# Editing a nanobody against a PepSY domain-containing protein

Target, a PepSY domain-containing protein from Enterobacterales: MKKVFLITALSLGIVATANAAYISGDYPVCISENAFDRLHTAASHDDKEAVAKLMQTECLFLKEGFPIEKVVSQGWTSGVAHVKVYVKGSGEIIDVWTNSENLKSGKK

Starting nanobody (VHH): EVQLQASGGGLVQAGGSLRLSCAASRSISGYLILGWYRQAPGKQRELVASIIAQVRTKYPDSVKGRFAISRDNAENTVYLQMNSLKPEDTAVYYCNTVTGDGDGFWGQGTQVTVSS

Computed backbone of the complex, before any changes:
């Protein structure tokens, strides 16, 4: 049962990102889970045309420090996070899907 | 900085249509949000339509099925087609753009008045 504590330690890392306050800006976000899955698949197959299409339509980079309103879910095996971000420029809250590594805790 | 010029408002009878235009001083390709808002006298500004990440449109129930947002990236222009207009659609209409940085830019409003 040695791996149980490794999973617990990984879960503690997820707890830190579960309190995330902002987007790092180092990873793209997509406006649906389906779009994020397609981006990941296209990138894993080095399909530059598909990646470019997604980055022109359903996916984009948000600036470092873009505020997170809520972490909706975060998959420990998938590394996928679903977050709500507050868009100050319009006042809207929108849902995005991104790499868990894009989530940062604390104040920017 | 992005400057936005909204136009196309006017007086129209209930059941009529109008198309609003919002010309941007810079490219609107790759913006996070393109949107239309409205504010009636004595009320808070409210969302009317938005395009999120170039493709996903969003409408409140009050205008869904009657209004359509679109864009022309070559002309740097955002449109709002308003059909089946009702007196309660009377308001000043504002366009808005938001970059991936979260910075928002607002146009001057255009008045829409719907008579019964």
């Amino acid at each position: 049962m040695k791996k149980v504590f490794l999973i617990t330690a990984l879960s503690l890392g997820i707890v830190a990102t579960a309190n995330a306050a902002y987007i790092s800006g180092d990873y793209p976000v997509c406006i649906s889970e389906n779009a994020f899955d397609r981006l990941h698949t296209a990138a894993s197959h080095d399909d530059k045309e598909a990646v470019a299409k997604l980055m022109q339509t359903e996916c984009l980079f948000l600036k470092e420090g873009f505020p997170i309103e809520k972490v909706v879910s975060q998959g420990w095996t998938s590394g996928v996070a679903h977050v709500k971000v507050y868009v100050k420029g319009s006042g809207e809250i929108i849902d995005v899907w991104t790499n868990s590594e894009n989530l940062k805790s604390g104040k920017k | 900085e992005v400057q936005l010029q909204a136009s196309g408002g006017g007086l129209v009878q209930a059941g009529g249509s109008l198309r609003l235009s919002c010309a941007a001083s810079r490219s609107i390709s790759g913006y996070l949000i393109l949107g239309w808002y409205r504010q009636a006298p004595g009320k808070q500004r409210e969302l009317v339509a938005s395009i999120i990440a170039q493709v996903r449109t969003k409408y409140p129930d009050s205008v869904k099925g009657r209004f359509a947002i679109s864009r022309d990236n070559a002309e740097n222009t955002v449109y709002l087609q308003m059909n089946s207009l009702k007196p309660e659609d009377t308001a000043v209409y504002y366009c808005n753009t938001v970059t991936g940085d979260g910075d928002g830019f607002w146009g001057q409003g255009t008045q829409v008045t719907v008579s019964s």

## The site

The nanobody began with Leu32 of CDR1 on a hydrophobic patch formed by target Leu60, Leu62, Phe66, Val87 and Ile94. CDR2 lay along target Ile31, Thr57 and Glu58, while CDR3 met target Lys63, Gly89 and Ser90. Numbering is sequential along each chain, not an antibody scheme. All structures and outcomes here were predicted by a model, and none was measured.

## Step 1: p.Lys58Asn and p.Gly104Phe

In the binder, CDR2 Lys58 formed a salt bridge with target Glu92, and CDR3 Gly104 grazed target Gly89. Per the model, the pair probably lowered affinity, so the starting design remained the running best.

Asn58 offered Glu92 a neutral hydrogen bond instead. Phe104 rested on Gly89, which lost its backbone hydrogen bond with binder Gly102. Either the missing charge or the added bulk could have been responsible.

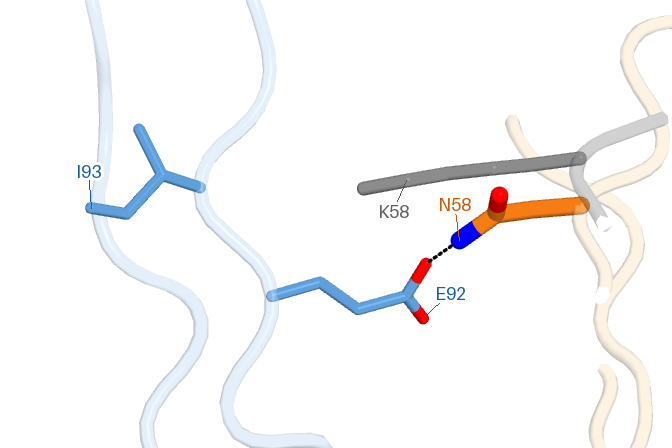
p.Lys58Asn near target Glu92 and Ile93, with the old side chain gray, the new one orange and target residues blue. The close-ups each come from a single predicted structure, whose polar contacts are dashed; only those that persist from model to model count as bonds in the text.

## Step 2: p.Gly102Met and p.Gly104Asp

Both CDR3 glycines bordered target Gly89, with Gly102 bonded to its backbone. The pair was a predicted loss for binding and was dropped.

Met102 reached target Phe66, but Gly89 lost its hydrogen bonds to binder residues 96 and 102. Glycine allows unusually close backbone approaches, which this loop may have needed.

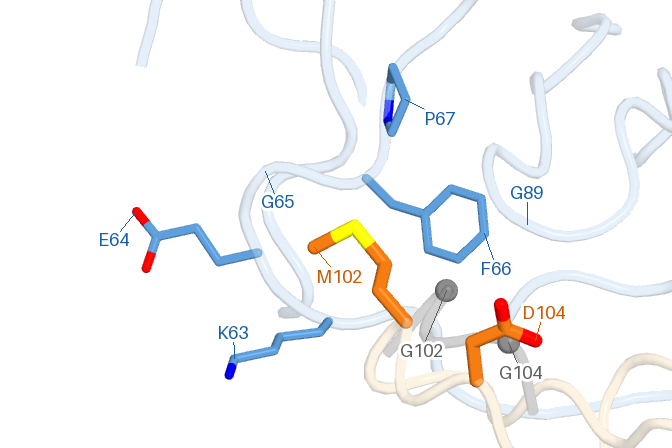
p.Gly102Met and p.Gly104Asp near target Lys63, Phe66 and Gly89.

## Step 3: p.Ile52Leu

CDR2 Ile52 lay against target Ile94. Predicted binding under this edit was preserved, and the running best stood.

Leu52 also reached target Ile31, while neighbouring binder residues let go of target Thr57 and Glu58. The similar hydrophobic side chain apparently traded contacts without net benefit.

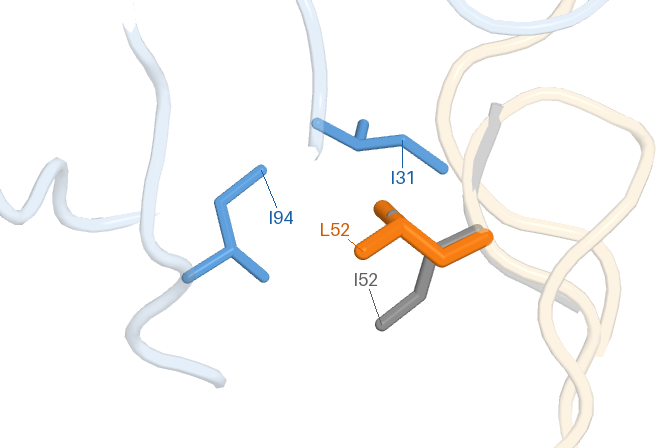
p.Ile52Leu beside target Ile31 and Ile94.

## Step 4: p.Gly104Ser

Binder Gly104, which only brushed target Gly89, was changed alone. Modelled binding deteriorated, and glycine stayed.

Ser104 hydrogen-bonded to the Gly89 backbone, but binder Asn96 and Gly102 stopped doing so. Even a small side chain seemed to disturb how CDR3 met this target loop.

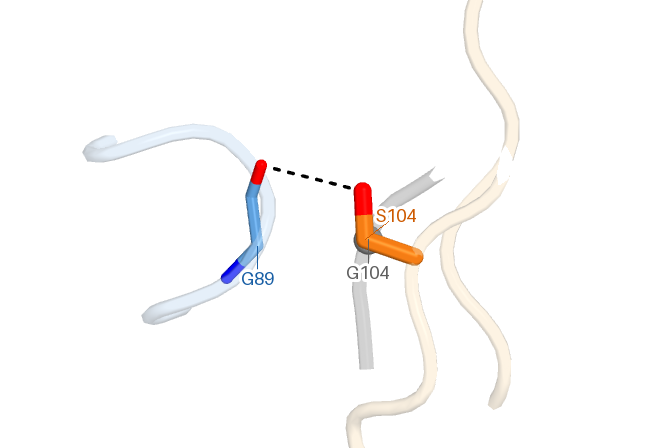
p.Gly104Ser beside target Gly89.

## Step 5: p.Leu32Phe and p.Ile33Arg

In CDR1, Leu32 occupied the hydrophobic patch and Ile33 touched target Val87 and Glu92. It would seem that the pair left predicted affinity lower, and neither edit was kept.

Phe32 reached target Val85 and Val96 but left Val87. Arg33 formed a salt bridge with Glu92 as binder Lys58 lost its own, and hydrogen bonds to target Gly89 and Ser90 disappeared. Arginine may simply have displaced an existing partner.

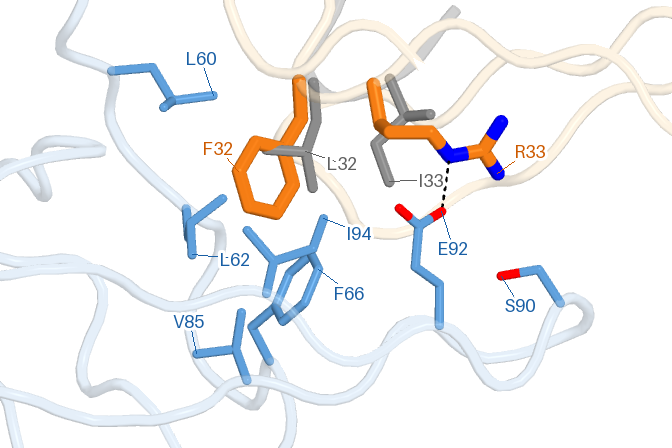
p.Leu32Phe and p.Ile33Arg among target Leu60, Leu62, Phe66, Val85, Glu92 and Ile94.

## Step 6: p.Arg56Lys and p.Gly100Ala

CDR2 Arg56 leaned on target Ile31 and hydrogen-bonded to its backbone, while CDR3 Gly100 paired backbones with target Lys63. With these edits, recognition of the target was expected to improve, and both entered the running best.

Lys56 kept the packing without the hydrogen bond, Ala100 kept the backbone pairing, and binder Asn96 settled against target Ser90. These contacts did not clearly explain the gain. Alanine may have steadied the loop, but neither edit was tested alone.

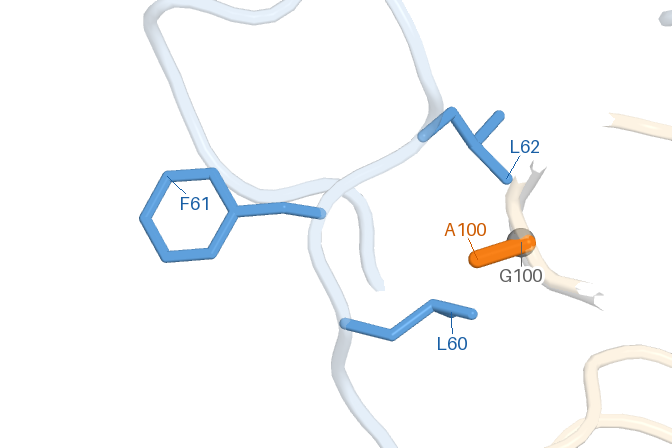
p.Gly100Ala near target Leu60, Phe61 and Leu62.

## Step 7: p.Gly104Ser

In the new running best, binder Gly104 still skimmed target Gly89. Per the model, serine probably reduced affinity, and it was discarded.

Ser104 pressed on Gly89, while binder Asn96 and Tyr37 lost their hydrogen bonds to the backbones of target Gly89 and Ser90. As in step 4, there appeared to be little room for a side chain.

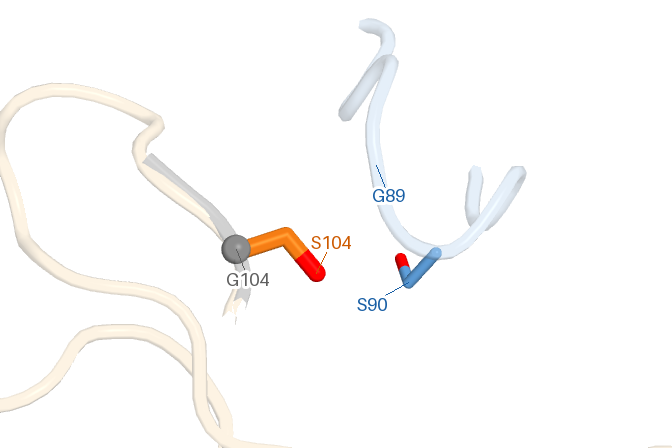
p.Gly104Ser beside target Gly89 and Ser90.

## Step 8: p.Val55Gln

CDR2 Val55 rested on target Thr57 and Glu58. The edit was computed to be binding-neutral and was not adopted.

Gln55 made only glancing contact with them, while binder Lys58 gained a hydrogen bond to the target Ile93 backbone. Packing at position 55 seemed dispensable.

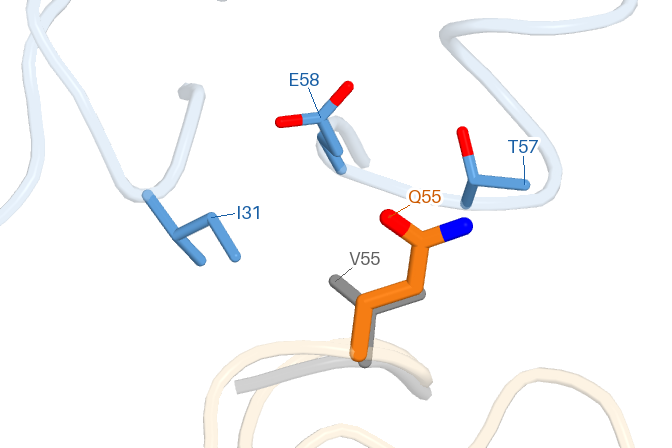
p.Val55Gln near target Ile31, Thr57 and Glu58.

## Step 9: p.Leu32Phe and p.Ile33Leu

Binder Leu32 sat in the hydrophobic patch, with Ile33 against target Val87 and Glu92. Predicted binding under this pair was improved, and both edits joined the running best.

Phe32 kept leucine's contacts and added target Val85, while Leu33 added target Ile94. CDR2 also gained hydrogen bonds to the backbones of target Ile31 and Thr57. Fuller hydrophobic coverage was a plausible cause. The contrast with step 5 suggested that leucine suited position 33 better than arginine, although the backgrounds also differed.

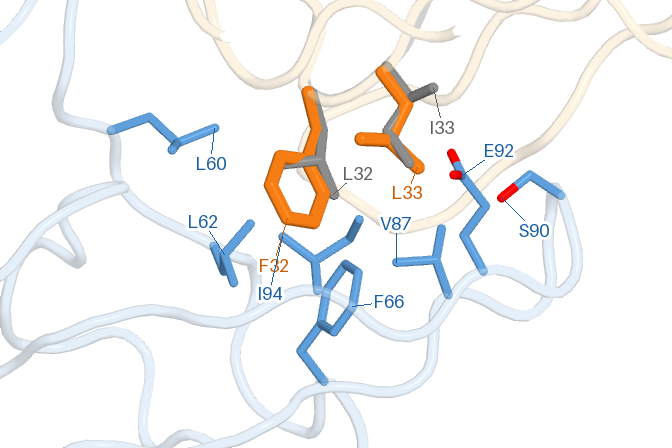
p.Leu32Phe and p.Ile33Leu among target Leu60, Leu62, Phe66, Val87, Glu92 and Ile94.

## Step 10: p.Ala100Ser and p.Asp101Gln

In CDR3, Ala100 paired backbones with target Lys63, and Asp101 lay against the same residue. Modelled binding remained comparable, so the running best was unchanged.

Both contacts survived, suggesting that neither depended much on the original side chains.

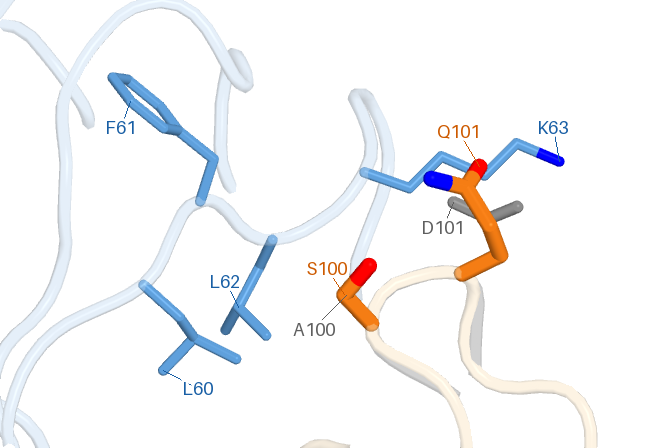
p.Ala100Ser and p.Asp101Gln near target Leu60, Phe61, Leu62 and Lys63.

## Step 11: p.Asp101Glu

Binder Asp101 touched target Lys63 without a salt bridge. The longer acid seemed to leave predicted affinity where it was, and aspartate stayed.

Glu101 likewise touched Lys63 without bridging. Together with step 10, this suggested that charge mattered little here.

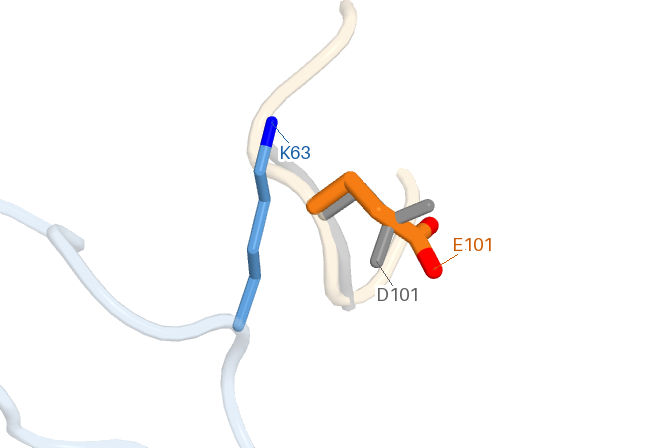
p.Asp101Glu beside target Lys63.

## Step 12: p.Ala53Ile

CDR2 Ala53 contacted only target Ile31 in the running best. With isoleucine, recognition was expected to improve, and the edit was carried forward.

Ile53 extended to target Glu58, Cys59 and Leu60, and binder Ile52 now touched target Ile31 too. The larger hydrophobic side chain probably filled space that alanine had left empty.

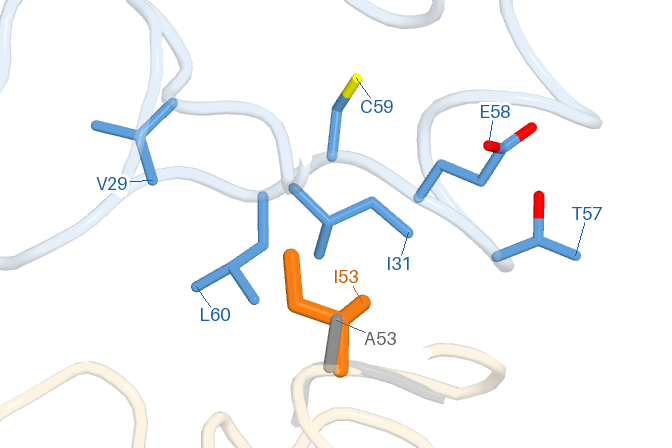
p.Ala53Ile among target Ile31, Glu58, Cys59 and Leu60.

## Step 13: p.Tyr31Met and p.Ile53Gly

CDR1 Tyr31 grazed target Leu60, while CDR2 Ile53 nestled among target Ile31, Glu58, Cys59 and Leu60. Per the model, the pair probably weakened binding, and it was set aside.

Met31 made no lasting contact, and Gly53 merely brushed target Ile31 and Thr57. Emptying the space filled in step 12 was the likelier cause, though it was not isolated.

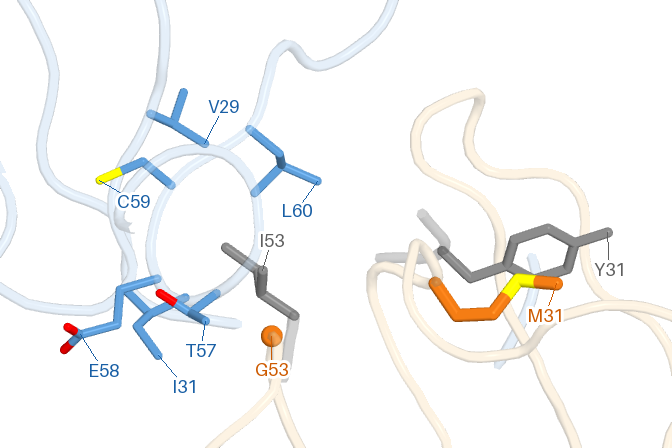
p.Ile53Gly and p.Tyr31Met near target Ile31, Thr57, Glu58, Cys59 and Leu60.

## Step 14: p.Val55Ile

By now, binder Val55 only skirted target Ile31, Thr57 and Glu58. The edit was neutral for predicted binding, and valine remained.

Ile55 sat more firmly on target Ile31 and Glu58. As with glutamine, the position seemed to contribute little either way.

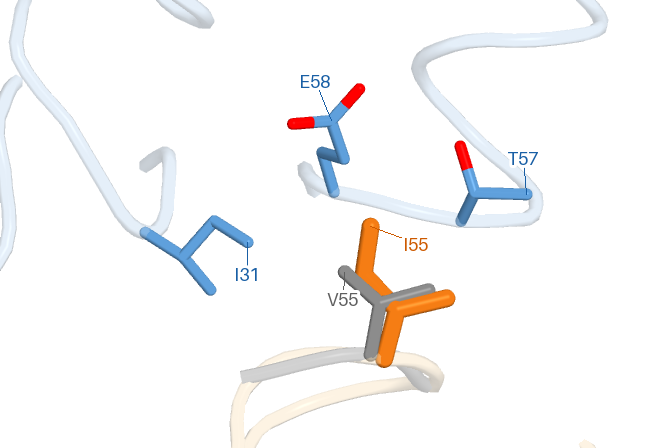
p.Val55Ile near target Ile31, Thr57 and Glu58.

## Step 15: p.Ile53Val and p.Gly102Val

Binder Ile53 spanned target Ile31, Glu58, Cys59 and Leu60, and Gly102 lightly touched target Phe66 and Gly89. Predicted binding was severely impaired, and the running best stood.

The shorter Val53 met target Thr57 but lost Cys59 and Leu60. Val102 leaned on Phe66, as methionine had in step 2. Lost packing in CDR2, a distorted CDR3, or both could have explained the drop.

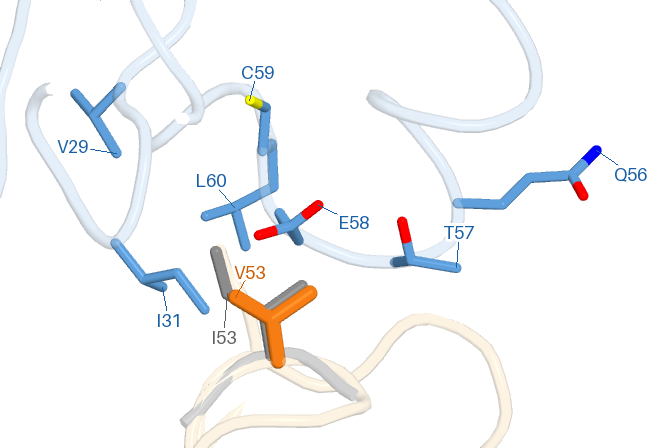
p.Ile53Val near target Ile31, Thr57, Glu58, Cys59 and Leu60.

## Step 16: p.Phe32Ile and p.Lys56Val

Binder Phe32 covered the hydrophobic patch, and Lys56 hydrogen-bonded to the target Ile31 backbone. Modelled binding deteriorated sharply, and neither edit was kept.

Ile32 lost target Leu60, Val85 and Ile94, and its neighbour Leu33 slipped off target Val87 and Ile94. Val56 still touched target Ile31, but its side chain could not hydrogen-bond. An underfilled patch probably mattered, although the two effects were not separated.

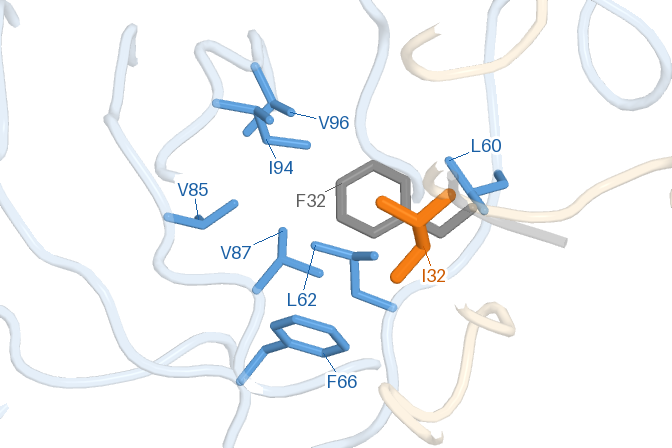
p.Phe32Ile among target Leu60, Leu62, Phe66, Val85, Val87 and Ile94.

## The overall best

The design from step 12 was the overall best, carrying p.Leu32Phe, p.Ile33Leu, p.Ala53Ile, p.Arg56Lys and p.Gly100Ala. It was predicted to bind far better than the start, with a confidently modelled interface.

Final sequence: EVQLQASGGGLVQAGGSLRLSCAASRSISGYFLLGWYRQAPGKQRELVASIIIQVKTKYPDSVKGRFAISRDNAENTVYLQMNSLKPEDTAVYYCNTVTADGDGFWGQGTQVTVSS

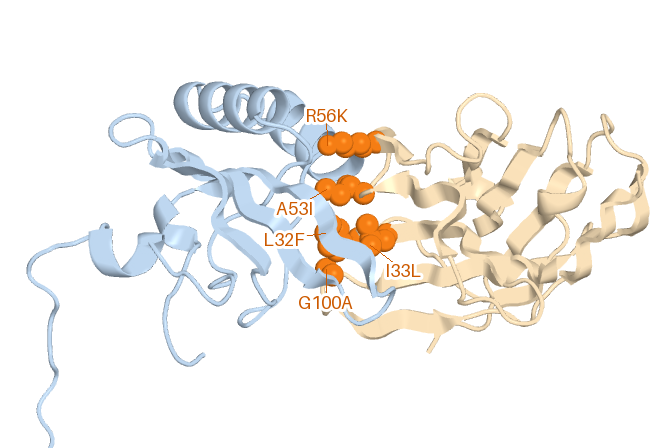
The whole final complex, with the target pale blue, the binder pale orange and side chains differing from the start as orange spheres.

## What this target wants from a binder

The predictions favored broad hydrophobic coverage. Binder Phe32 with Leu33 served the patch of target Leu60, Leu62, Phe66, Val85, Val87 and Ile94. Binder Ile53, the only gain isolated to one edit, reached target Ile31, Glu58, Cys59 and Leu60.

Around this core, the favored design had binder Lys58 paired with target Glu92, and binder Gln54, Lys56, Asn96 and Ala100 hydrogen-bonded to the target backbone. Binder position 52 tolerated leucine and position 100 serine, while 55 and 101 accepted each replacement tried.

The predictions argued most directly against a side chain at binder position 104, beside target Gly89. On evidence from paired edits only, they also disfavored replacing binder Gly102, shrinking Phe32 or Ile53, putting arginine at 33, and removing the lysines at 56 and 58.